Q: The target is a barstar (barnase inhibitor) domain-containing protein from Eubacteriales: MKTLIIDAASIDSMYTIHDRFIAAFDFAECYGETLDSLHDYLCEINKFDAHVKILNNSRLEEAVGAKEAAALRRVLTDTEAENPRFTVEFVD

The starting binder is an antibody Fv: VH: EVQLVESGGGLVQPGGSLRLSCAASGFTISDYEIHWVRQAPGKGLEWVGWIDADNDHTNYADSVKGRFTISADTSKNTAYLQMNSLRAEDTAVYYCARLDHLDPASGRGMRALDYWGQGTLVTVSS VL: DIQMTQSPSSLSASVGDRVTITCRASQDVYIKLAWYQQKPGKAPKLLIYSASNLYSGVPSRFSGSGSGTDFTLTISSLQPEDFATYYCQQYLYKPRTFGQGTKVEIK

In silico complex, binder last:
């Protein structure tokens, strides 16, 4: 099982979010740093269980902007519904 | 030619305020992040914060959050650092710098500060 | 905050020498590390990004390596214009933190 903990207090852009996912889950070099690519890559995880934990979730809008925060949360919850190996939790 | 020019530094008393300007030329600031980095005399570099001038999204170091405000005027191609409640530890040369989001050729972001201004000195002293 | 510790804090070297500077992060920063050069009275200049990528226009005698917590900047044959202070910076975690600097001086 691979666990990625993202503390929203330690985030200052969506680019940092992508970097955290690349590092934790070893995404291929051709990974596009977009939420669509994130969704695709997370949905294709099949060799390990993956868990993402977002700390200080209420600060995510401050970190990446309100529109981006909502889109990120949606990608993560959609992936949880679509890939049985992927789970996410949001914590304050 | 890409260029950033800081201005507005000077001597200010503790508790005072200053506004620094970062005038950009050779590129459109709304396509980039504009970062502020400071350097106390004889010391190393300290990140202050940044703005995405396209959507006015900002981020700040905890040491300045609530006291400093970064803004941009895209019509003047200029970013600003408003510094309030200044303290002696805010004494530094303040640089603005550009961060490139993405390298279109590789699809990977460089996300480093590729062009810096010359800096402007802020001295906070009674 | 992630502490970036550079070694050595200063060094003296002759033109033509091979110079190695190390940077250690207090936690894993993947490859999100940059190297900057700063001459007295001047702004920093970007040398290396993503740990090992040479920025456009930077001489090929500069190289970077490492990932995770341990990083190295190497100057293969020191030139007169390379006498400066060098800073590493991590940019994976907020706040983006710099090392304390390594001053390279003429012997």
């Amino acid at each position: 099982m691979k666990t990625l903990i993202i503390d929203a207090a330690s985030i200052d852009s969506m680019y940092t979010i992508h970097d955290r996912f690349i590092a934790a889950f070893d995404f291929a070099e051709c990974y596009g740093e977009t939420l669509d690519s994130l969704h695709d890559y997370l949905c294709e995880i099949n060799k390990f269980d993956a868990h993402v934990k977002i700390l200080n979730n209420s600060r995510l809008e401050e970190a990446v902007g309100a529109k981006e925060a909502a889109a990120l949360r949606r990608v993560l919850t959609d992936t949880e519904a679509e890939n049985p190996r992927f789970t996410v939790e949001f914590v304050d | 030619e890409v260029q950033l020019v800081e201005s507005g530094g000077g001597l200010v008393q503790p508790g005072g305020s200053l506004r620094l300007s970062c005038a950009a030329s050779g590129f459109t600031i709304s396509d980039y992040e504009i970062h502020w980095v400071r350097q106390a005399p004889g010391k190393g570099l300290e990140w202050v914060g940044w703005i995405d001038a396209d959507n006015d999204h900002t981020n700040y170091a905890d040491s300045v959050k609530g006291r400093f405000t970064i803004s941009a005027d895209t019509s003047k191609n200029t970013a600003y650092l408003q510094m309030n409640s200044l303290r002696a530890e805010d004494t530094a040369v303040y640089y603005c710098a550009r961060l490139d989001h993405l390298d279109p050729a590789s699809g990977r972001g460089m996300r480093a500060l590729d062009y810096w201004g010359q800096g402007t000195l802020v001295t906070v002293s009674s | 905050d992630i502490q970036m510790t550079q070694s050595p804090s200063s060094l003296s070297a002759s033109v033509g020498d091979r110079v190695t500077i190390t940077c250690r992060a207090s936690q894993d920063v993947y490859i999100k590390l940059a190297w900057y050069q700063q001459k007295p009275g001047k702004a920093p200049k970007l040398l290396i990004y993503s740990a090992s990528n040479l920025y456009s226009g930077v001489p090929s005698r500069f190289s970077g390596s490492g990932s995770g917590t341990d990083f190295t900047l190497t100057i293969s044959s020191l030139q007169p214009e390379d006498f400066a202070t060098y800073y590493c910076q991590q940019y994976l975690y907020k706040p983006r933190t710099f090392g304390q600097g390594t001053k390279v001086e003429i012997k």

Where do they meet?

A: On a largely acidic face of the target: a helix running from Tyr15 to Ala23, loops around Asp12 and Glu33, and the stretch from Glu62 to Gly65. Binder residues are marked HC (heavy chain) or LC (light chain) and numbered sequentially along each chain; unmarked residues are the target's. All structures and binding outcomes here are computed, not measured.

Q: Take HC Glu33His with LC Leu92Phe. The glutamate grazes Ser13 and Tyr15; the leucine rests against Asp19 and Arg20. Is predicted binding weaker or stronger?

A: Stronger, so this becomes the working design. HC His33 settles against Tyr15, and LC Phe92 extends to Ala23 while keeping a backbone hydrogen bond to Arg20. Both rings probably cover more of the helix, though either swap could be responsible.

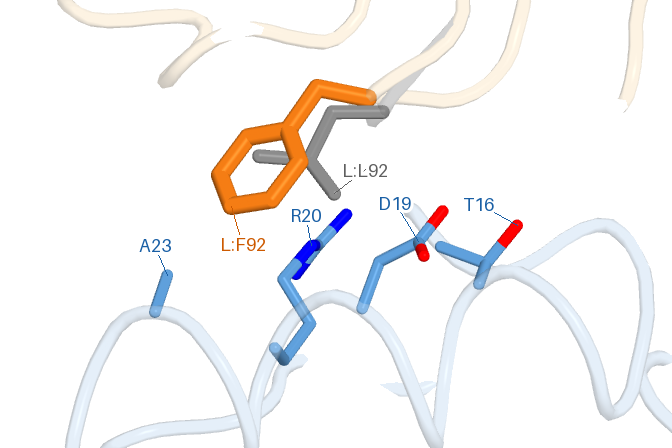
LC Leu92Phe beside Asp19, Arg20 and Ala23, with the old side chain gray, the new one orange and target residues blue. Dashes in these pictures mark polar contacts in a single prediction; the discussion ignores those that don't recur across predictions.

Q: In HC Asn59Asp/Ser106Thr, the asparagine hydrogen-bonds to the backbone of Asp12 and Ala63, and the serine just brushes Glu29. Is this a predicted improvement on the working design?

A: No, a large step backward, with no reliable bound structure. Aspartate lacks the amide's hydrogen-bond donor and brings negative charge near Asp12, a plausible but unisolated cause.

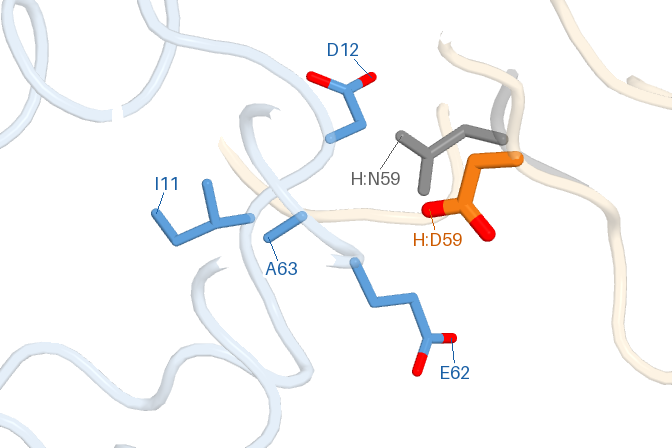
HC Asn59Asp laid onto the earlier design's pose, near Asp12 and Ala63.

Q: HC Arg111 lies against Tyr15 and pairs with Glu33; LC Lys32 pairs with Asp19. Is modelled binding worse or better with HC Arg111Tyr and LC Lys32Asn?

A: Much worse. The tyrosine still meets Tyr15, but both salt bridges become hydrogen bonds. These acids seem to want charged partners.

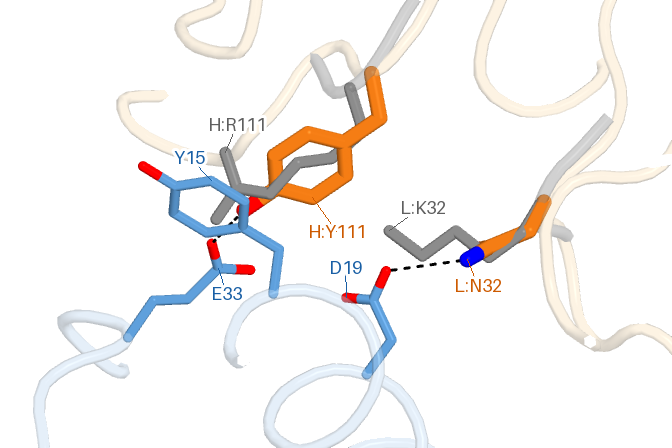
HC Arg111Tyr and LC Lys32Asn with Tyr15, Asp19 and Glu33.

Q: HC Gly107 makes no lasting contact, while LC Tyr30 covers Ile22 and Ala23. Tell me if HC Gly107Leu with LC Tyr30Val compromises predicted binding.

A: Yes, severely. The leucine only skims Glu29 and Cys30, and the valine hardly reaches Ala23. Uncovering that hydrophobic patch is probably costly, and losing glycine may also strain the heavy-chain loop.

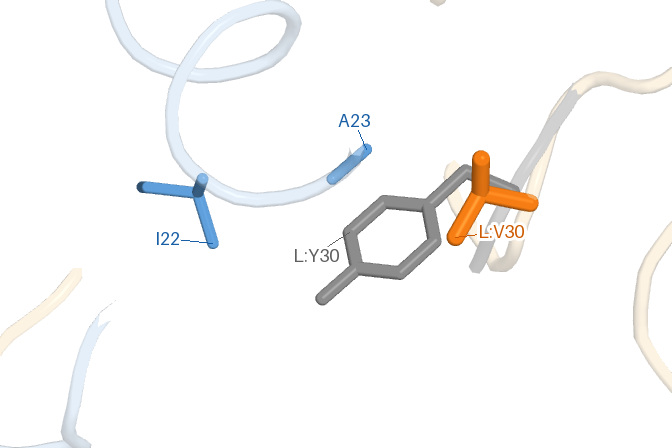
LC Tyr30Val beside Ile22 and Ala23.

Q: HC Asn59Glu with LC Tyr30Lys replaces the amide bonded to Asp12 and Ala63 and the ring over Ile22 and Ala23. Statement: this would impair modelled recognition. True?

A: True, and badly: no dependable pose emerges. An acid again sits near Asp12, and a charge faces a hydrophobic patch; either could disrupt the interface.

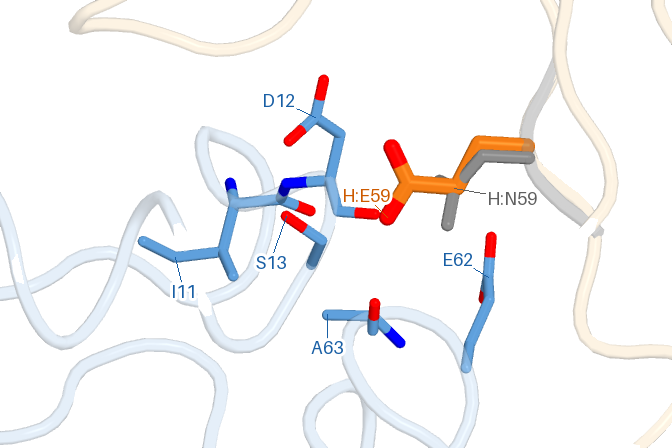
HC Asn59Glu laid onto the earlier design's pose, near Asp12, Glu62 and Ala63.

Q: HC His57 hydrogen-bonds to the backbone of Glu62 and Gly65, and HC Arg111 engages Tyr15 and Glu33. Is predicted binding preserved, improved or reduced following HC His57Tyr/Arg111Ile?

A: Reduced. The tyrosine leans on Val64 and Gly65 without those hydrogen bonds, and the isoleucine has no stable contact. The missing polar interactions likely matter.

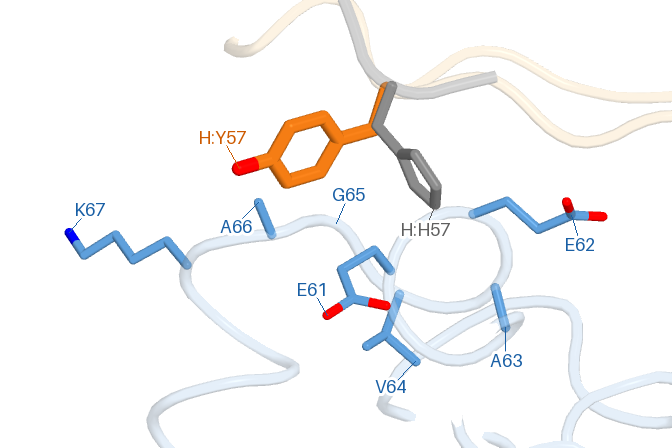
HC His57Tyr beside the stretch from Glu61 to Lys67.

Q: HC His57Lys/Arg108Lys replaces that same backbone-bonded histidine, plus an arginine that touches Ile22 and bonds to the Ala28 backbone. Weaker or stronger, as modelled?

A: Far weaker. HC Lys57 only grazes the target, HC Lys108 loses hold, and HC Asn59 drops its bond to Ala63. Positive charge apparently cannot substitute for fit, even on an acidic surface.

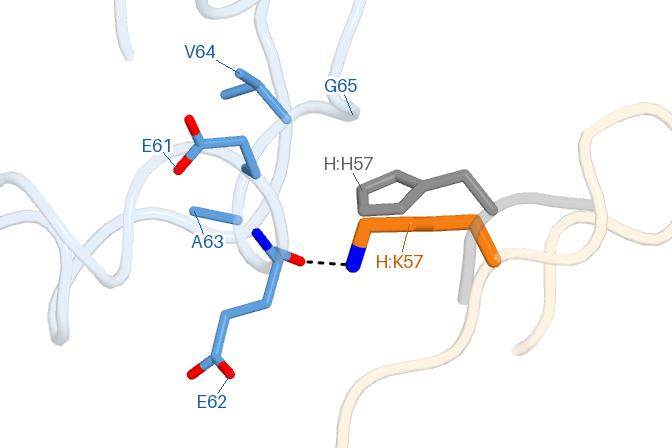
HC His57Lys beside Glu62, Ala63, Val64 and Gly65.

Q: LC Phe92 spans Asp19, Arg20 and Ala23; LC Lys94 runs along Ser10, Ile11 and Asp12. Is LC Phe92Ile/Lys94Arg expected to improve on the working design?

A: No, it falls far behind. The isoleucine misses Ala23, while the arginine keeps the contacts with that loop. HC Asn59 loses both backbone bonds and LC Tyr30 leaves Ile22, suggesting a wider shift in fit.

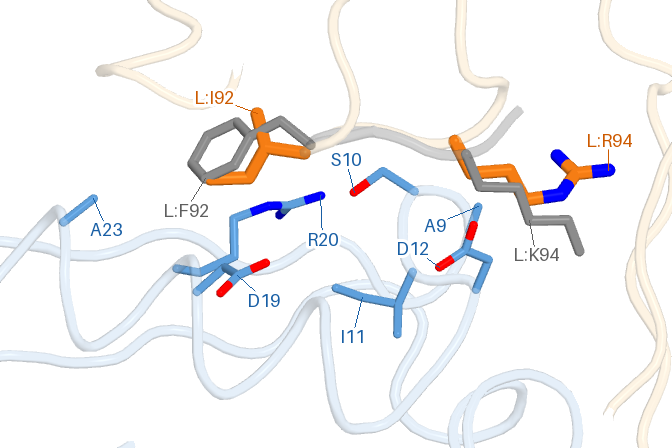
LC Phe92Ile/Lys94Arg with Ser10, Asp12, Arg20 and Ala23.

Q: HC Gly109 scarcely touches Glu33, and LC Tyr91 scarcely touches Asp19. Is predicted binding worse or better with HC Gly109Arg and LC Tyr91Ser?

A: Better, and both swaps join the working design. The arginine forms a salt bridge with Glu33 and hydrogen bonds to the backbone of Tyr31 and Gly32; the serine stays marginal. HC Arg111 also pairs with Asp19, though HC Arg108 releases Ala28. The new arginine is the likelier contributor, but is not tested alone.

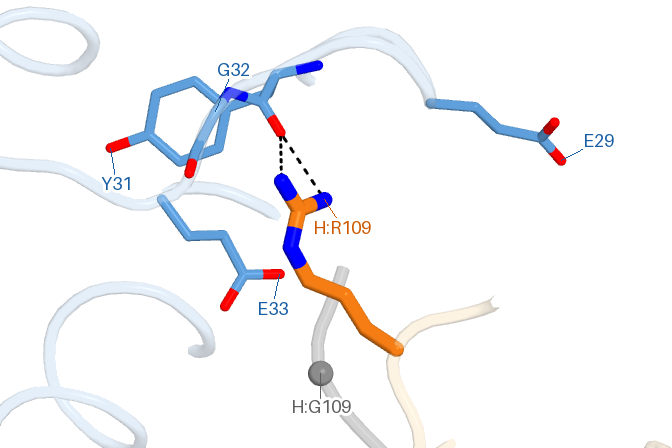
HC Gly109Arg with Glu29, Tyr31, Gly32 and Glu33.

Q: HC His57 bonds to the Glu62 and Gly65 backbone, and LC Lys94 lines Ser10 to Asp12. Does HC His57Met with LC Lys94Met compromise computed binding?

A: Yes, heavily. Both methionines stay in contact, but the histidine's hydrogen bonds vanish, as do the bond from HC Trp50 to the Asp12 backbone and the HC Lys65 salt bridge with Glu62. Nonpolar contact alone seems insufficient here.

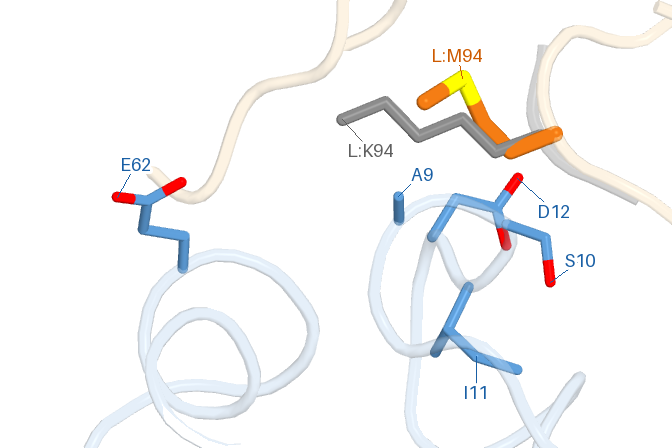
LC Lys94Met beside Ser10, Ile11, Asp12 and Glu62.

Q: HC Leu99 touches Tyr15, and HC Asp100 has no regular partner on the target. Statement: HC Leu99Gly/Asp100Pro would impair predicted recognition. True?

A: Not true; it improves, and the working design takes both swaps. Neither new residue holds the target, so their contacts don't explain it. Elsewhere, HC Trp50 gains a hydrogen bond to Asp12 and HC Arg109 reaches Ile22. A reshaped loop or the removal of a negative charge might help.

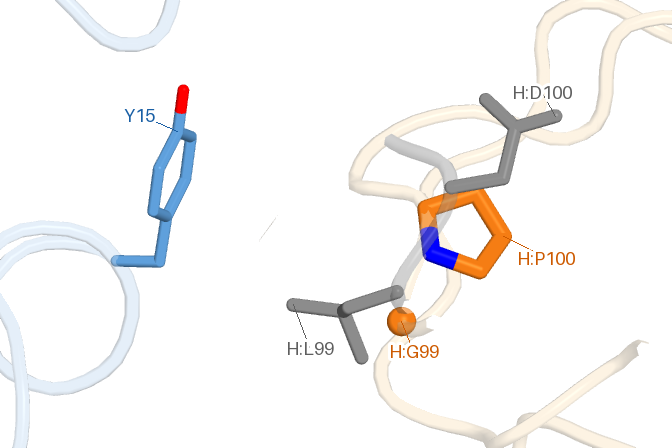
HC Leu99Gly/Asp100Pro near Tyr15.

Q: HC Leu102 brushes Glu33, and LC Tyr93 rests on Ser10 and Arg20. Is modelled binding preserved, improved or reduced following HC Leu102Val and LC Tyr93Gln?

A: Reduced. The valine falls out of contact and the glutamine keeps only Ser10. Losing the ring against Arg20 may account for it.

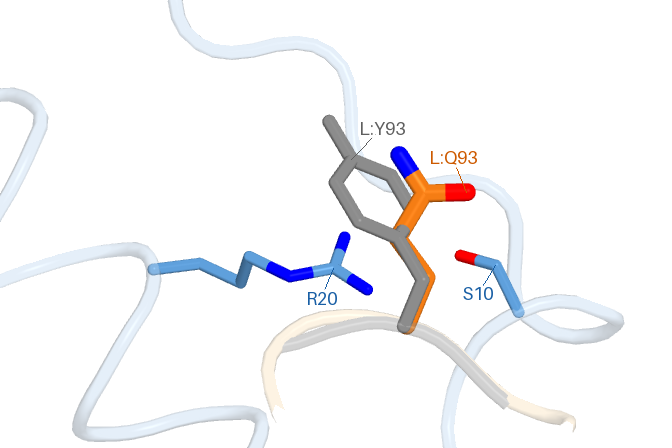
LC Tyr93Gln with Ser10 and Arg20.

Q: HC Asn59Thr with LC Tyr30Thr alters the amide linking Asp12 and Ala63 and the ring on Ile22 and Ala23. Is the prediction weaker or stronger?

A: Weaker. HC Thr59 touches Asp12 without either hydrogen bond, and LC Thr30 only skims Ala23. Threonine looks too short for both jobs.

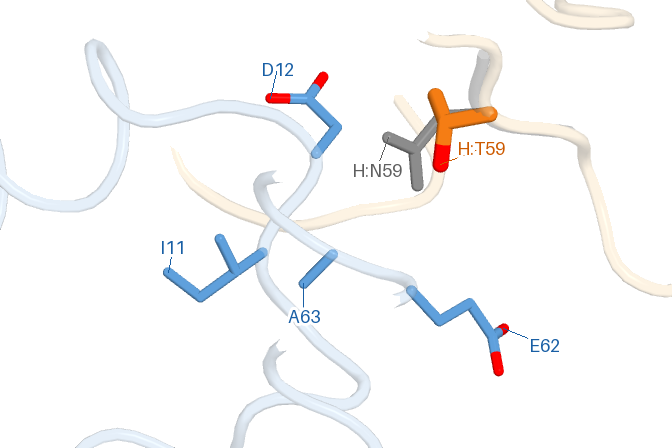
HC Asn59Thr near Asp12, Glu62 and Ala63.

Q: HC Arg111 now contacts Tyr15 and pairs with both Asp19 and Glu33, while LC Tyr93 meets Ser10 and Arg20. Is HC Arg111Asn with LC Tyr93Arg a predicted improvement?

A: No, a major setback. The asparagine offers just a hydrogen bond to Asp19, and LC Arg93 puts positive charge beside Arg20. Lost salt bridges and repulsion probably both hurt.

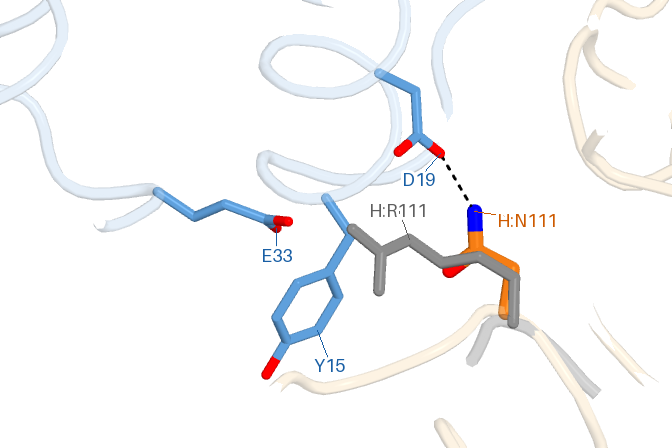
HC Arg111Asn with Tyr15, Asp19 and Glu33.

Q: LC Tyr93 sits against Ser10 and Arg20, and LC Arg96 forms a salt bridge with Asp12. Is binding expected to be worse or better with LC Tyr93Trp/Arg96Ile?

A: Worse. The tryptophan keeps both contacts, but the isoleucine hardly reaches Asp12, and HC Trp50 loses its hydrogen bonds there. That points to the missing arginine, without proving it.

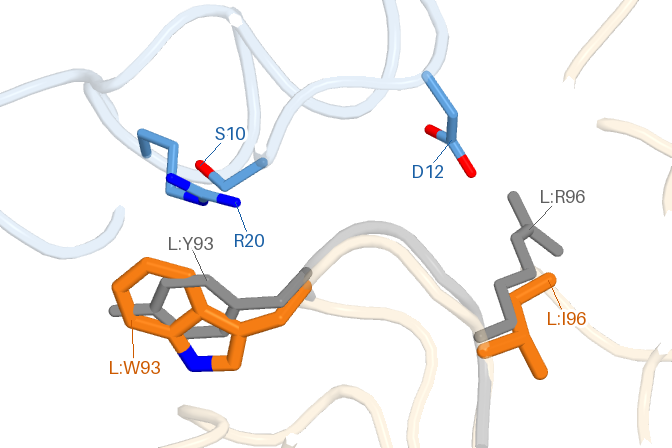
LC Tyr93Trp/Arg96Ile with Ser10, Asp12 and Arg20.

Q: Which design comes out best?

A: The one with HC Glu33His/Leu99Gly/Asp100Pro/Gly109Arg and LC Tyr91Ser/Leu92Phe. It is predicted to bind far better than the start, with a confidently modelled interface: VH: EVQLVESGGGLVQPGGSLRLSCAASGFTISDYHIHWVRQAPGKGLEWVGWIDADNDHTNYADSVKGRFTISADTSKNTAYLQMNSLRAEDTAVYYCARGPHLDPASGRRMRALDYWGQGTLVTVSS VL: DIQMTQSPSSLSASVGDRVTITCRASQDVYIKLAWYQQKPGKAPKLLIYSASNLYSGVPSRFSGSGSGTDFTLTISSLQPEDFATYYCQQSFYKPRTFGQGTKVEIK

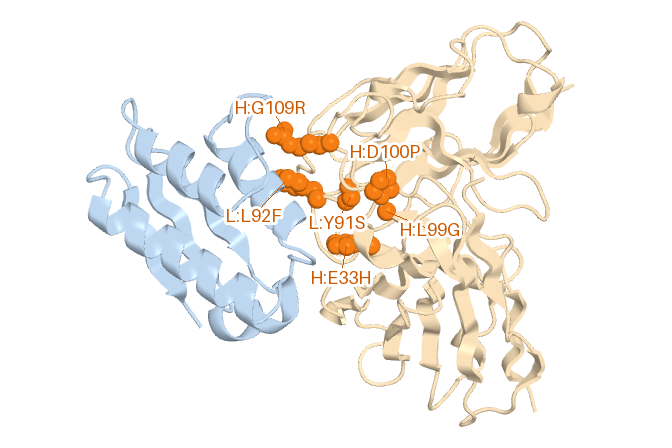
The final complex, target pale blue and binder pale orange, with side chains that differ from the start as orange spheres.

Q: What does this target want from a binder?

A: Swaps come in pairs, so individual roles are inferred. The predictions favor positive partners for its acids: LC Arg96 for Asp12, LC Lys32 and HC Arg111 for Asp19, and HC Arg109 and HC Arg111 for Glu33. They favor rings along the helix: HC His33 and HC His101 on Tyr15, LC Tyr30 over Ile22 and Ala23, and LC Phe92 and LC Tyr93 against Arg20. Exposed target backbone suits well-placed hydrogen-bonding groups, from HC Trp50, HC His57, HC Asn59 and the main chain of LC Lys94. Glycine and proline together suit HC 99 and 100.

They disfavor acids at HC 59, replacing HC His57, neutralizing the salt bridges, shrinking the rings, and adding positive charge beside Arg20 or the hydrophobic patch.